A nanobody against a bacterial nucleotidyltransferase domain-containing protein

We start with a nanobody of 113 residues that has no reliably predicted way of sitting on its target, a bacterial nucleotidyltransferase domain-containing protein. Every structure, gain, loss and tie we discuss is a computational estimate, not a measurement.

The target sequence: MNIINELVKIAKLDKEILALILFGSITRQENLNDSDVDICIILKSREYSAKHLSYKKLKYLKEFNLDIQIFQQLPIYIKKRVMKEGKILFCKDEDEMYKIAFKTMEEFTDFEHIYRDYLKEVAHAG

The starting nanobody: EVQLVESGGGVVQPGGSLRLSCVASRISFSLLLMAWYRQTPGNQRDWLATILLSGRTNYADSVKGRFTVSRDNAKNTVYLQMNSLRPEDTALYYCRDELLGYWGQGTLVTVSS

The two are predicted to dock like this:
Amino acid sequence: MNIINELVKIAKLDKEILALILFGSITRQENLNDSDVDICIILKSREYSAKHLSYKKLKYLKEFNLDIQIFQQLPIYIKKRVMKEGKILFCKDEDEMYKIAFKTMEEFTDFEHIYRDYLKEVAHAG
Amino acid sequence: EVQLVESGGGVVQPGGSLRLSCVASRISFSLLLMAWYRQTPGNQRDWLATILLSGRTNYADSVKGRFTVSRDNAKNTVYLQMNSLRPEDTALYYCRDELLGYWGQGTLVTVSS
């Protein structure tokens, strides 16, 4: 049995998991901070502590010899790239997935706007 | 980089049919929410239909019942089946990745007798 298929089976049973995304190993076109990320787990929309997210990640890392990341822990620019370049292995609720994806794009746009304004201020102050 | 390529446009008589295709070159995530639009000269692009990953669809009133959007996720392709075509359907047709905001190049449909 393919290790990805086994992960999919287990992840579908995890009530907190919304979706599983194949990432990094497909695209290798850009060097990310974690350029060897193979799997991105997207959790259902709710508040999670950093500790909870880390425990969730470790649960899957202990069981699977794959590079596994939790979407909610990722920097915004990596989240955007997961959405741009990732392949959806499964998704339990497409309406919720769309809301998370749209919020991520909105957050990325706000980050990019703020960063560009900062660069303009630094350039003009100098 | 996500690329969207439309094809299937052409010249057809009123009452005829065409099927348009939109192929995403690399990335299946870009197909989460796809849409078809059309544009006539001097006008803004008009939304026609939306399709979600599951195949769930929504249509503009102007094309409901005549146009059908569908998808083949294995081929990274979205289709627009256009039936009972009218001269006013003459336009440049675009697909769009609604999440990422990417547009295809467009494919021309001409309906004339």
């Amino acid at each position: 049995m393919n290790i990805i298929n086994e992960l999919v089976k287990i992840a579908k049973l995890d009530k907190e998991i919304l979706a599983l995304i194949l990432f990094g190993s497909i695209t290798r076109q850009e060097n990310l901070n974690d350029s060897d990320v193979d799997i991105c787990i997207i959790l259902k929309s709710r508040e999670y502590s950093a500790k909870h997210l880390s425990y969730k990640k470790l649960k899957y890392l202990k069981e699977f010899n794959l590079d596994i990341q939790i979407f909610q822990q990722l920097p915004i620019y990596i989240k955007k790239r997961v959405m741009k370049e990732g392949k959806i292995l499964f998704c339990k609720d497409e309406d919720e997935m769309y809301k998370i994806a749209f919020k991520t794009m909105e957050e990325f746009t706000d980050f990019e706007h703020i960063y560009r304004d900062y660069l303009k201020e630094v350039a003009h102050a100098g | 980089e996500v690329q969207l390529v439309e094809s299937g446009g052409g010249v057809v008589q009123p009452g005829g049919s065409l099927r348009l295709s939109c192929v995403a070159s690399r990335i299946s995530f870009s197909l989460l929410l796809m849409a078809w639009y059309r544009q006539t000269p001097g006008n803004q692009r008009d939304w026609l239909a939306t399709i979600l990953l599951s195949g769930r669809t929504n249509y503009a009133d102007s094309v409901k019942g005549r146009f059908t959007v569908s998808r083949d996720n294995a081929k990274n392709t979205v289709y627009l089946q256009m039936n009972s075509l009218r001269p006013e359907d003459t336009a440049l047709y675009y697909c769009r990745d609604e999440l990422l905001g990417y547009w295809g190049q467009g494919t021309l449909v001409t309906v004339s007798s």

Numbering runs sequentially along each chain, without an antibody scheme. Each step makes substitutions in the binder and is compared with the working design, our best so far.

We begin with F29L + L99Y, which is expected to weaken the complex. CDR1 loses an aromatic ring and CDR3 gains one, but neither design settles on the target, so we have no contacts to explain the drop.

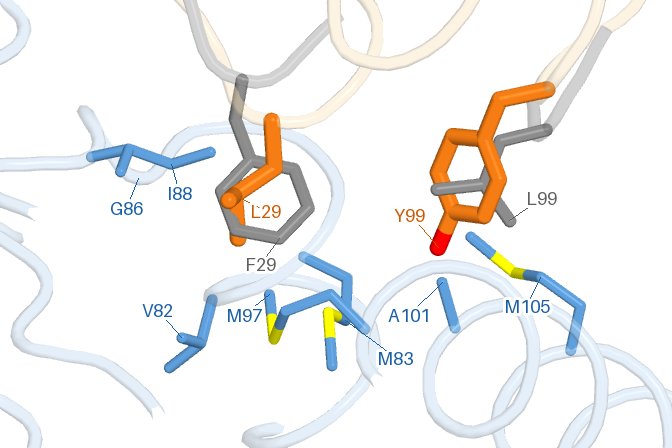
F29L + L99Y near target Met83, Ile88 and Met97, with old side chains gray, new ones orange and target residues blue. These views use one predicted model apiece and draw its polar contacts as dashes; some don't hold up in repeat predictions, and the text doesn't count them.

F29Y + L99Y is predicted to be unfavorable for binding. Binder position 29 now keeps its ring and adds a hydroxyl, yet the placement remains uncertain.

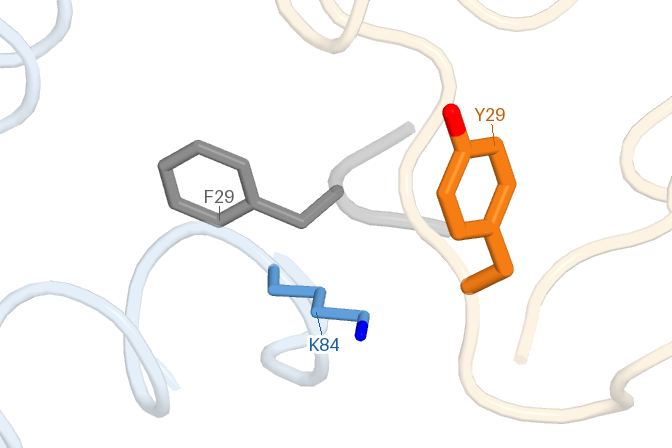
F29Y near target Lys84, with the old binder laid onto the new pose.

With L33F + L53E, the modelled binder appears to bind less tightly. It adds bulk to CDR1 and a negative charge to CDR2, again without a dependable pose to interpret.

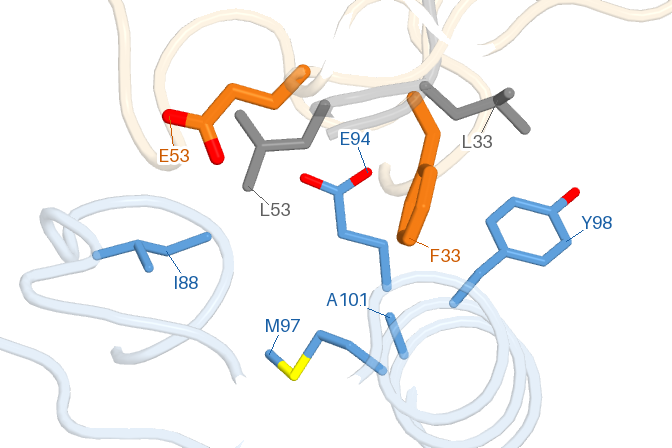
L33F + L53E near target Glu94, Met97 and Tyr98.

The L31W + L52S variant's predicted affinity probably rises above the start, and it becomes the working design. Now we have a pose. In CDR2, the binder's Ser52 hydrogen-bonds to target Glu94, something a leucine side chain cannot do. Trp31 in CDR1 makes no consistent contact in this model, though we cannot separate the two contributions.

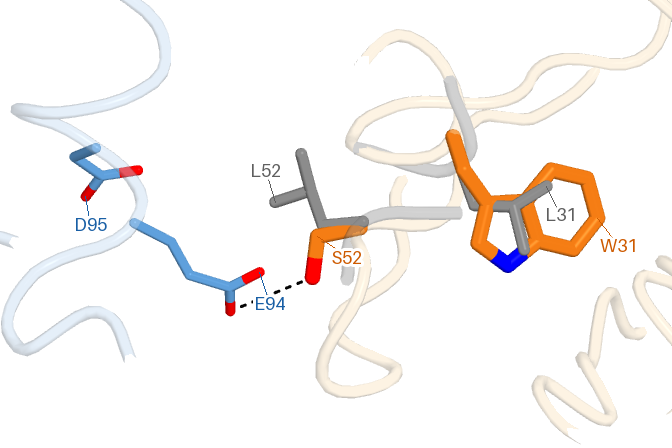
L31W + L52S near target Glu94 and Asp95.

I27L + S28G is expected to weaken the complex greatly. The binder's Ile27 only grazes target Lys84, and Ser28 brushes the stretch from Met83 to Gly86, yet the variant loses its defined pose. Glycine may loosen CDR1, but such light contacts do not explain so large a fall.

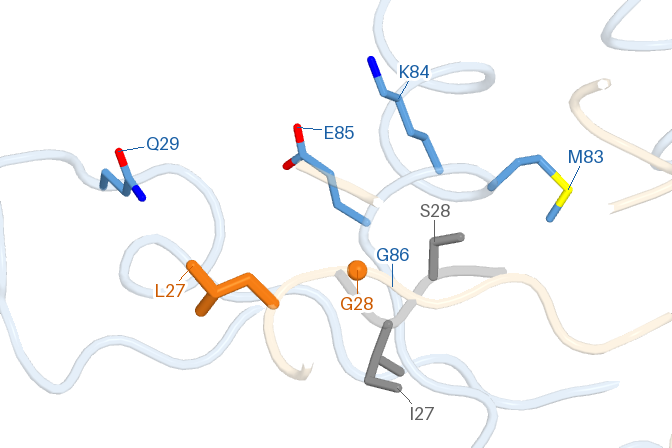
I27L + S28G near target Met83 through Gly86.

S28T + F29L is computed to be unfavorable, and the placement becomes uncertain. In the working design, Phe29 nestles against target Ile21, Ile42, Met83, Ile88 and Met97, while its backbone hydrogen-bonds to those of Met83 and Gly86. Leucine may fill that hydrophobic pocket less well, or threonine may disturb the lightly touching position next door.

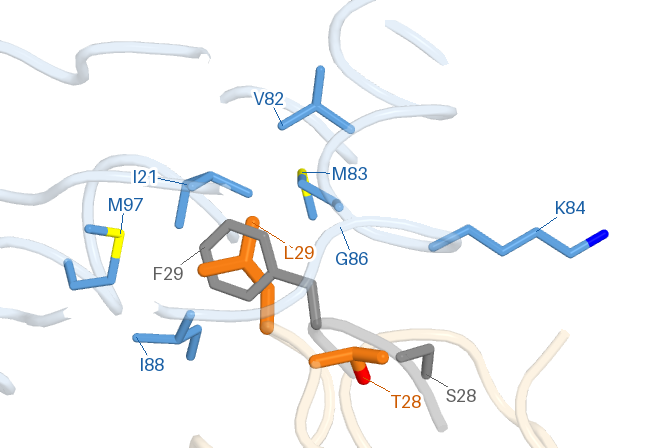
S28T + F29L near target Ile21, Met83, Ile88 and Met97.

With L99F + L100T, predicted binding is far weaker, and no clear pose survives. The binder's Leu99 lies against target Met83, Ala101, Phe102 and Met105, and Leu100 against Lys84 and Met105. A ring may crowd the first site, while small, polar threonine may cover the second poorly.

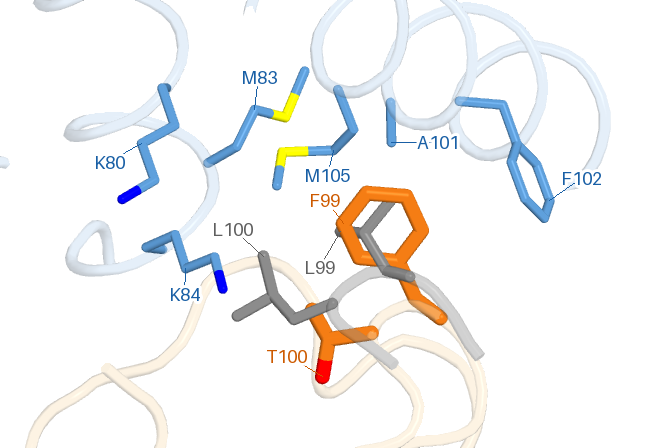
L99F + L100T near target Met83, Lys84, Phe102 and Met105.

The I27E + F29Q variant's computed affinity probably sinks far below the working design, and its pose is unresolved. Glutamate replaces an isoleucine that scarcely meets target Lys84. The likelier trouble is glutamine, whose polar amide suits Phe29's oily pocket poorly.

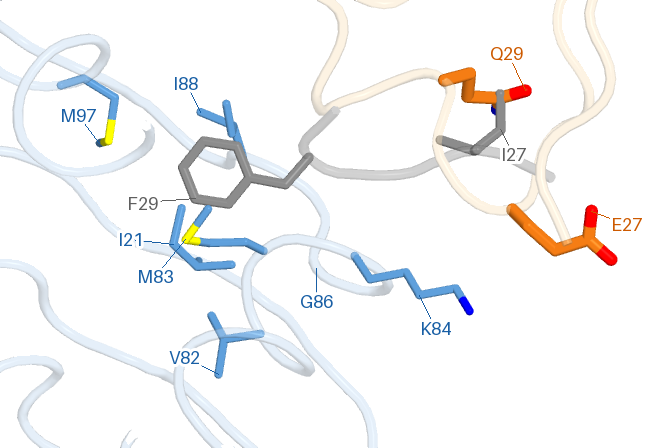
I27E + F29Q near target Met83, Lys84 and Ile88, with the variant laid onto the earlier pose.

R56S + L99Y is expected to weaken the complex severely, leaving no reliable pose. Serine cannot keep the salt bridge from the binder's Arg56 to target Asp95, and tyrosine brings a large ring to Leu99's hydrophobic site. Either could be responsible.

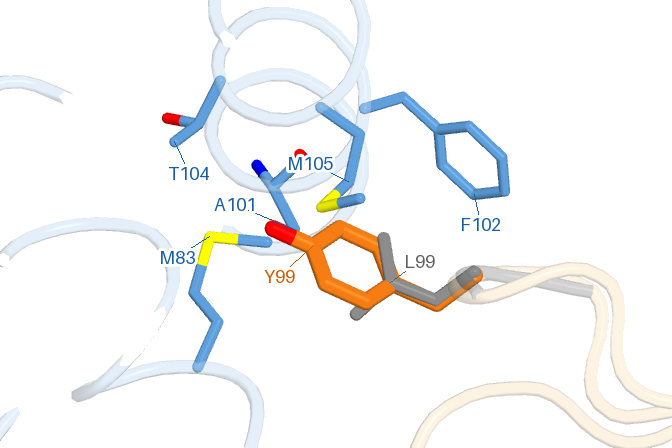
L99Y near target Ala101, Phe102 and Met105, with the variant laid onto the earlier pose.

L33P + L100F is predicted to be strongly favorable, and we carry both forward. The binder's Pro33 keeps leucine's packing on target Tyr98 and Phe102, and may stiffen CDR1. Phe100 retains Lys84 and Met105 and also reaches Lys80 and Met83, its ring suiting methionines and the hydrocarbon stems of lysines.

Elsewhere in the binder, Leu99 lets go of Met83, Ser28 gains hydrogen bonds to the backbone of target Lys84 and Gly86, and Trp31's backbone gains one to Tyr98. The gain belongs to the pair.

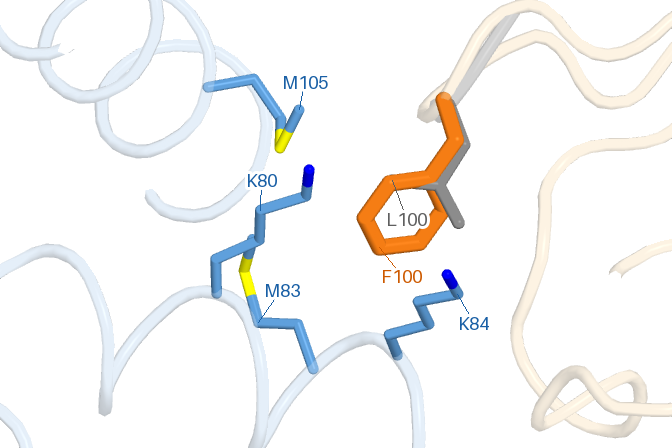
L100F near target Lys80, Met83, Lys84 and Met105.

With L32R + S52L, the binder appears to bind less tightly in the model. Leu32 hardly touches target Tyr98, whereas Arg32 rests on Lys84 and hydrogen-bonds to its backbone. Leu52 still packs on Tyr98 but trades serine's hydrogen bond to Glu94 for simple contact.

The binder's Trp31 also switches its hydrogen bond from Met83's backbone to Gly86's and leaves Tyr98's packing behind, while Ser28 loses its bond to Lys84. The new contacts apparently do not repay these losses.

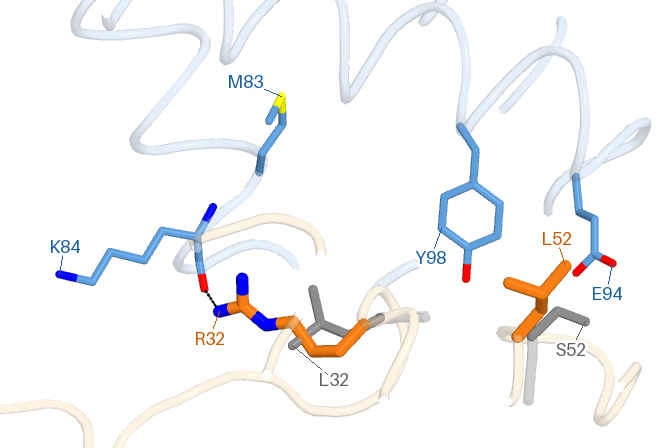
L32R + S52L near target Lys84, Glu94 and Tyr98.

The W31I + P33A variant's predicted affinity probably falls far below the working design. By now Trp31 covers target Met83, Ile88, Met97, Tyr98 and Ala101 and hydrogen-bonds to Met83's backbone. Isoleucine lacks both the broad ring and its NH donor, and keeps only the packing on Met83 and Ile88. Ala33 holds Tyr98 but loses Phe102.

The binder's Tyr102 also loses its hydrogen bond to Lys84. Small gains at Ile27 and Ser30 do not seem to compensate.

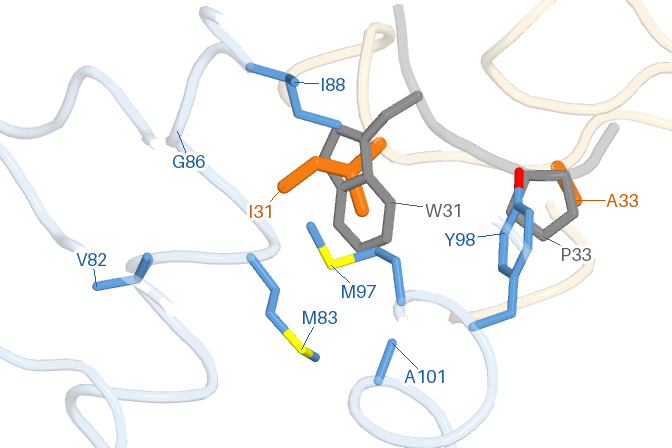
W31I + P33A near target Met83, Ile88, Met97 and Tyr98.

S30D + F100V is expected to weaken the complex sharply, and the pose dissolves. Aspartate puts a charge where the binder's Ser30 grazes hydrophobic target Ile88. Valine is probably too short to span Phe100's patch around Met83 and Met105.

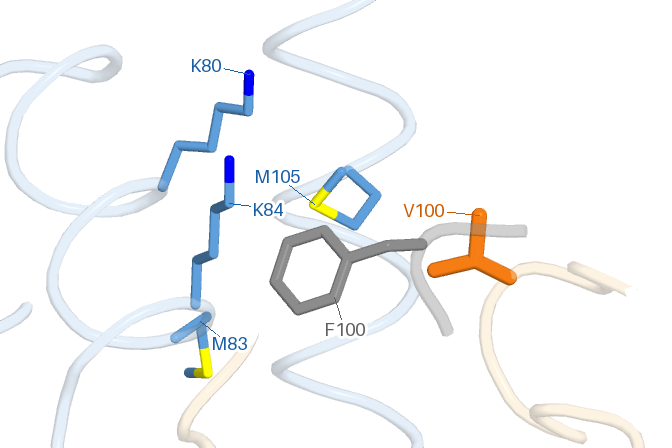
F100V near target Lys80, Met83, Lys84 and Met105.

S52T + Y102F is computed to be roughly neutral, so the working design stays. Thr52 keeps the hydrogen bond to target Glu94 and the packing on Tyr98, adding some against Glu94. The binder's Phe102 lacks the hydroxyl that bonded to Lys84. That bond may be dispensable, or the two effects may cancel.

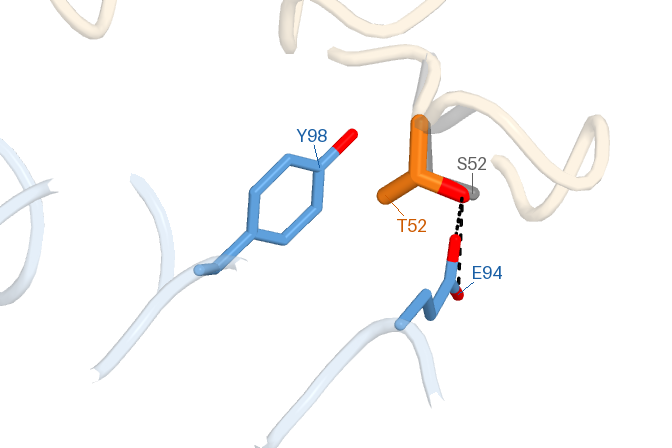
S52T near target Glu94 and Tyr98, with the old binder laid onto the new pose.

With S54K + L99I, predicted binding is tighter, and both join the working design. Lys54 keeps the backbone hydrogen bond to target Glu94 and replaces serine's side-chain bond with packing. Ile99 holds target Ala101 and Phe102 but drops Met105, and Pro33 leaves Phe102. These contacts do not explain the gain. A positive charge may suit this acidic area, although Lys54 forms no salt bridge.

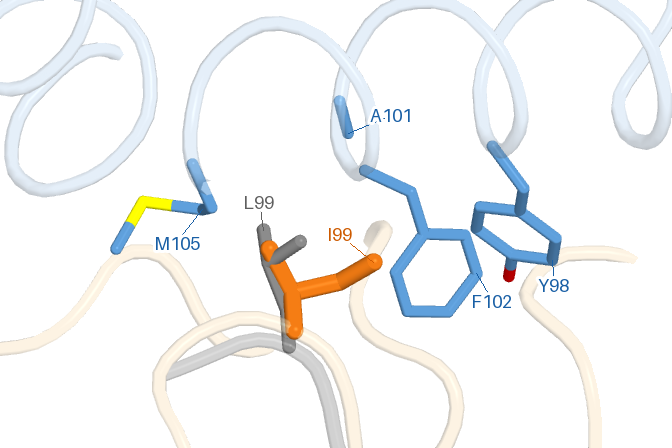
L99I near target Ala101, Phe102 and Met105.

The S30N + I99Y variant's modelled affinity probably sinks far below the working design, with no settled pose. Asparagine enlarges a residue that only skims target Ile88. Tyrosine may be too bulky where Ile99 meets target Ala101 and Phe102.

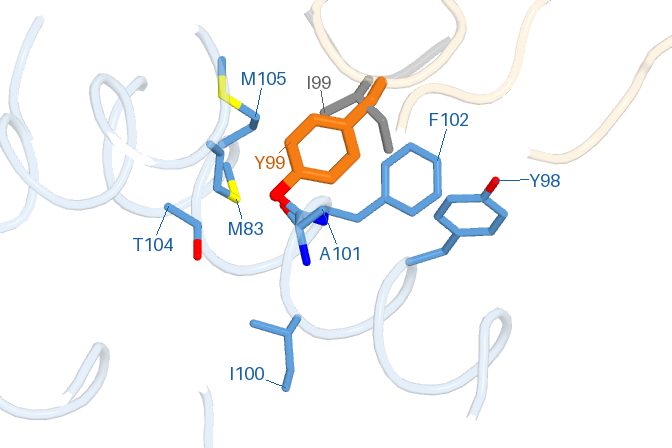
I99Y near target Ala101, Phe102 and Met105, with the variant laid onto the earlier pose.

S28T + Y102S is expected to weaken the complex greatly. Thr28 keeps serine's bonds to the backbone of target Lys84 and Gly86, adds one to Glu85's, and packs on Gly86. Ser102 loses tyrosine's bond to Lys84, but so did phenylalanine in a neutral step. Perhaps the ring matters, or threonine strains CDR1; the contacts leave it open.

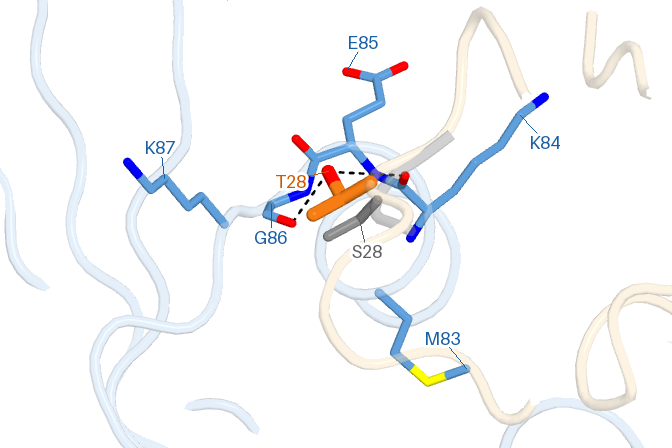
S28T near target Lys84, Glu85 and Gly86.

K54R + E98R is predicted to be strongly unfavorable. Arg54 still rests on target Glu94 but loses the backbone bond to it, bonding instead to the backbone of Cys91 and Lys92. Arg98, like the glutamate it replaces, just brushes target Phe102. The binder's Ser28 gains contact with Glu85, while Trp31 loses Met97. A shifted fit or the charge reversal in CDR3 could be the cause.

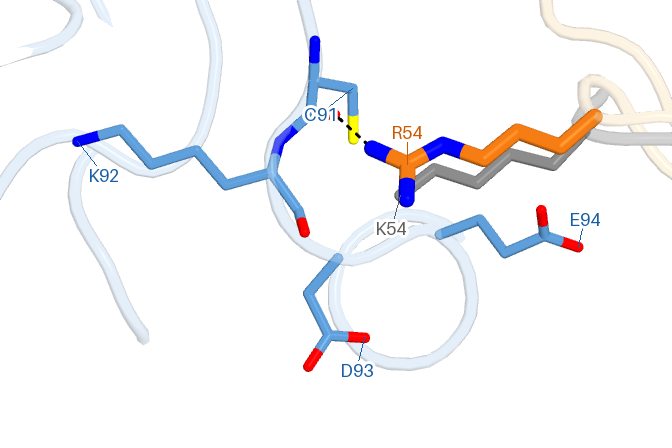
K54R near target Cys91, Lys92 and Glu94, with the old binder laid onto the new pose.

With S28N + I99Y, the modelled binder appears to bind far less tightly and has no trustworthy pose. Asparagine may fit poorly where Ser28 bonds to the backbone of target Lys84 and Gly86. Tyrosine again replaces the compact side chain against target Ala101 and Phe102. Every variant with a ring at binder position 99 fares worse, though always alongside another substitution.

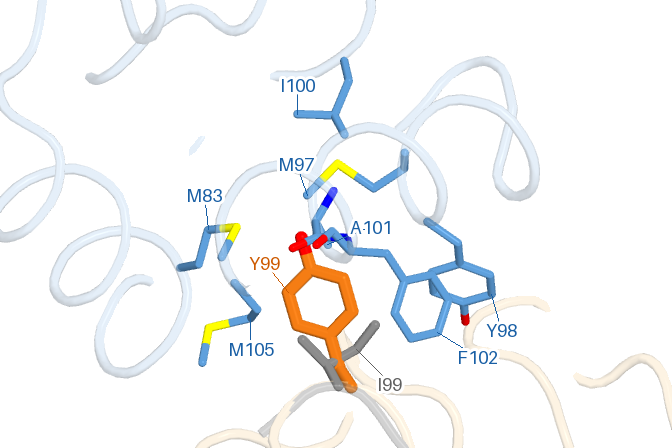
I99Y near target Met83, Ala101 and Phe102, with the variant laid onto the earlier pose.

Our best design overall therefore carries L31W + L33P + L52S + S54K + L99I + L100F. It is predicted to bind far better than the start, with moderate confidence in its interface.

Its sequence: EVQLVESGGGVVQPGGSLRLSCVASRISFSWLPMAWYRQTPGNQRDWLATISLKGRTNYADSVKGRFTVSRDNAKNTVYLQMNSLRPEDTALYYCRDEIFGYWGQGTLVTVSS

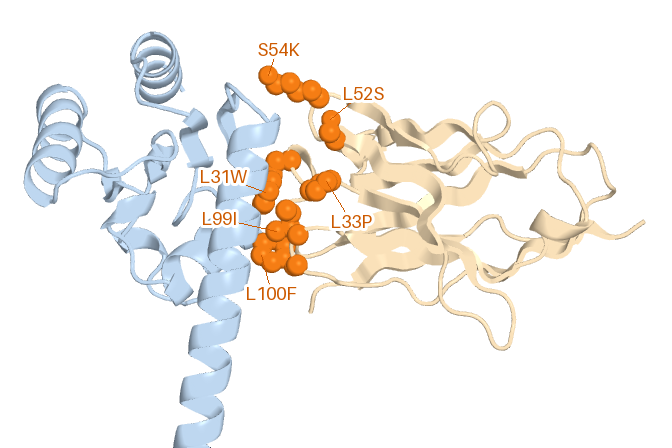
The final complex, with the target pale blue, the binder pale orange and side chains that differ from the start as orange spheres.

So what does this target want? Remembering that substitutions come in pairs, we can say that the predictions favor broad aromatic side chains on its largely helical, hydrophobic face. The binder's Trp31 covers target Met83, Ile88, Met97, Tyr98 and Ala101, and Phe100 covers Lys80, Met83, Lys84 and Met105. Beside them, the models favor compact hydrophobic residues: Pro33 against target Tyr98 and Ile99 against Ala101 and Phe102, with Leu53 also resting on Tyr98.

At the edges, they favor polar partners. The binder's Ser28 bonds to the backbone of target Lys84 and Gly86, and Tyr102 bonds to Lys84, although its hydroxyl may be optional. The acidic patch at target Glu94 and Asp95 suits a small hydroxyl residue at binder position 52, lysine at 54 and a salt-bridging arginine at 56.

The predictions argue against a ring at binder position 99, smaller side chains at 31 or 100, and replacing Ser28, Ser30 or Phe29, even though Phe29 is not among the final contacts. They also caution against the paired arginines at 54 and 98, which add hydrogen bonds yet are computed to bind far less well.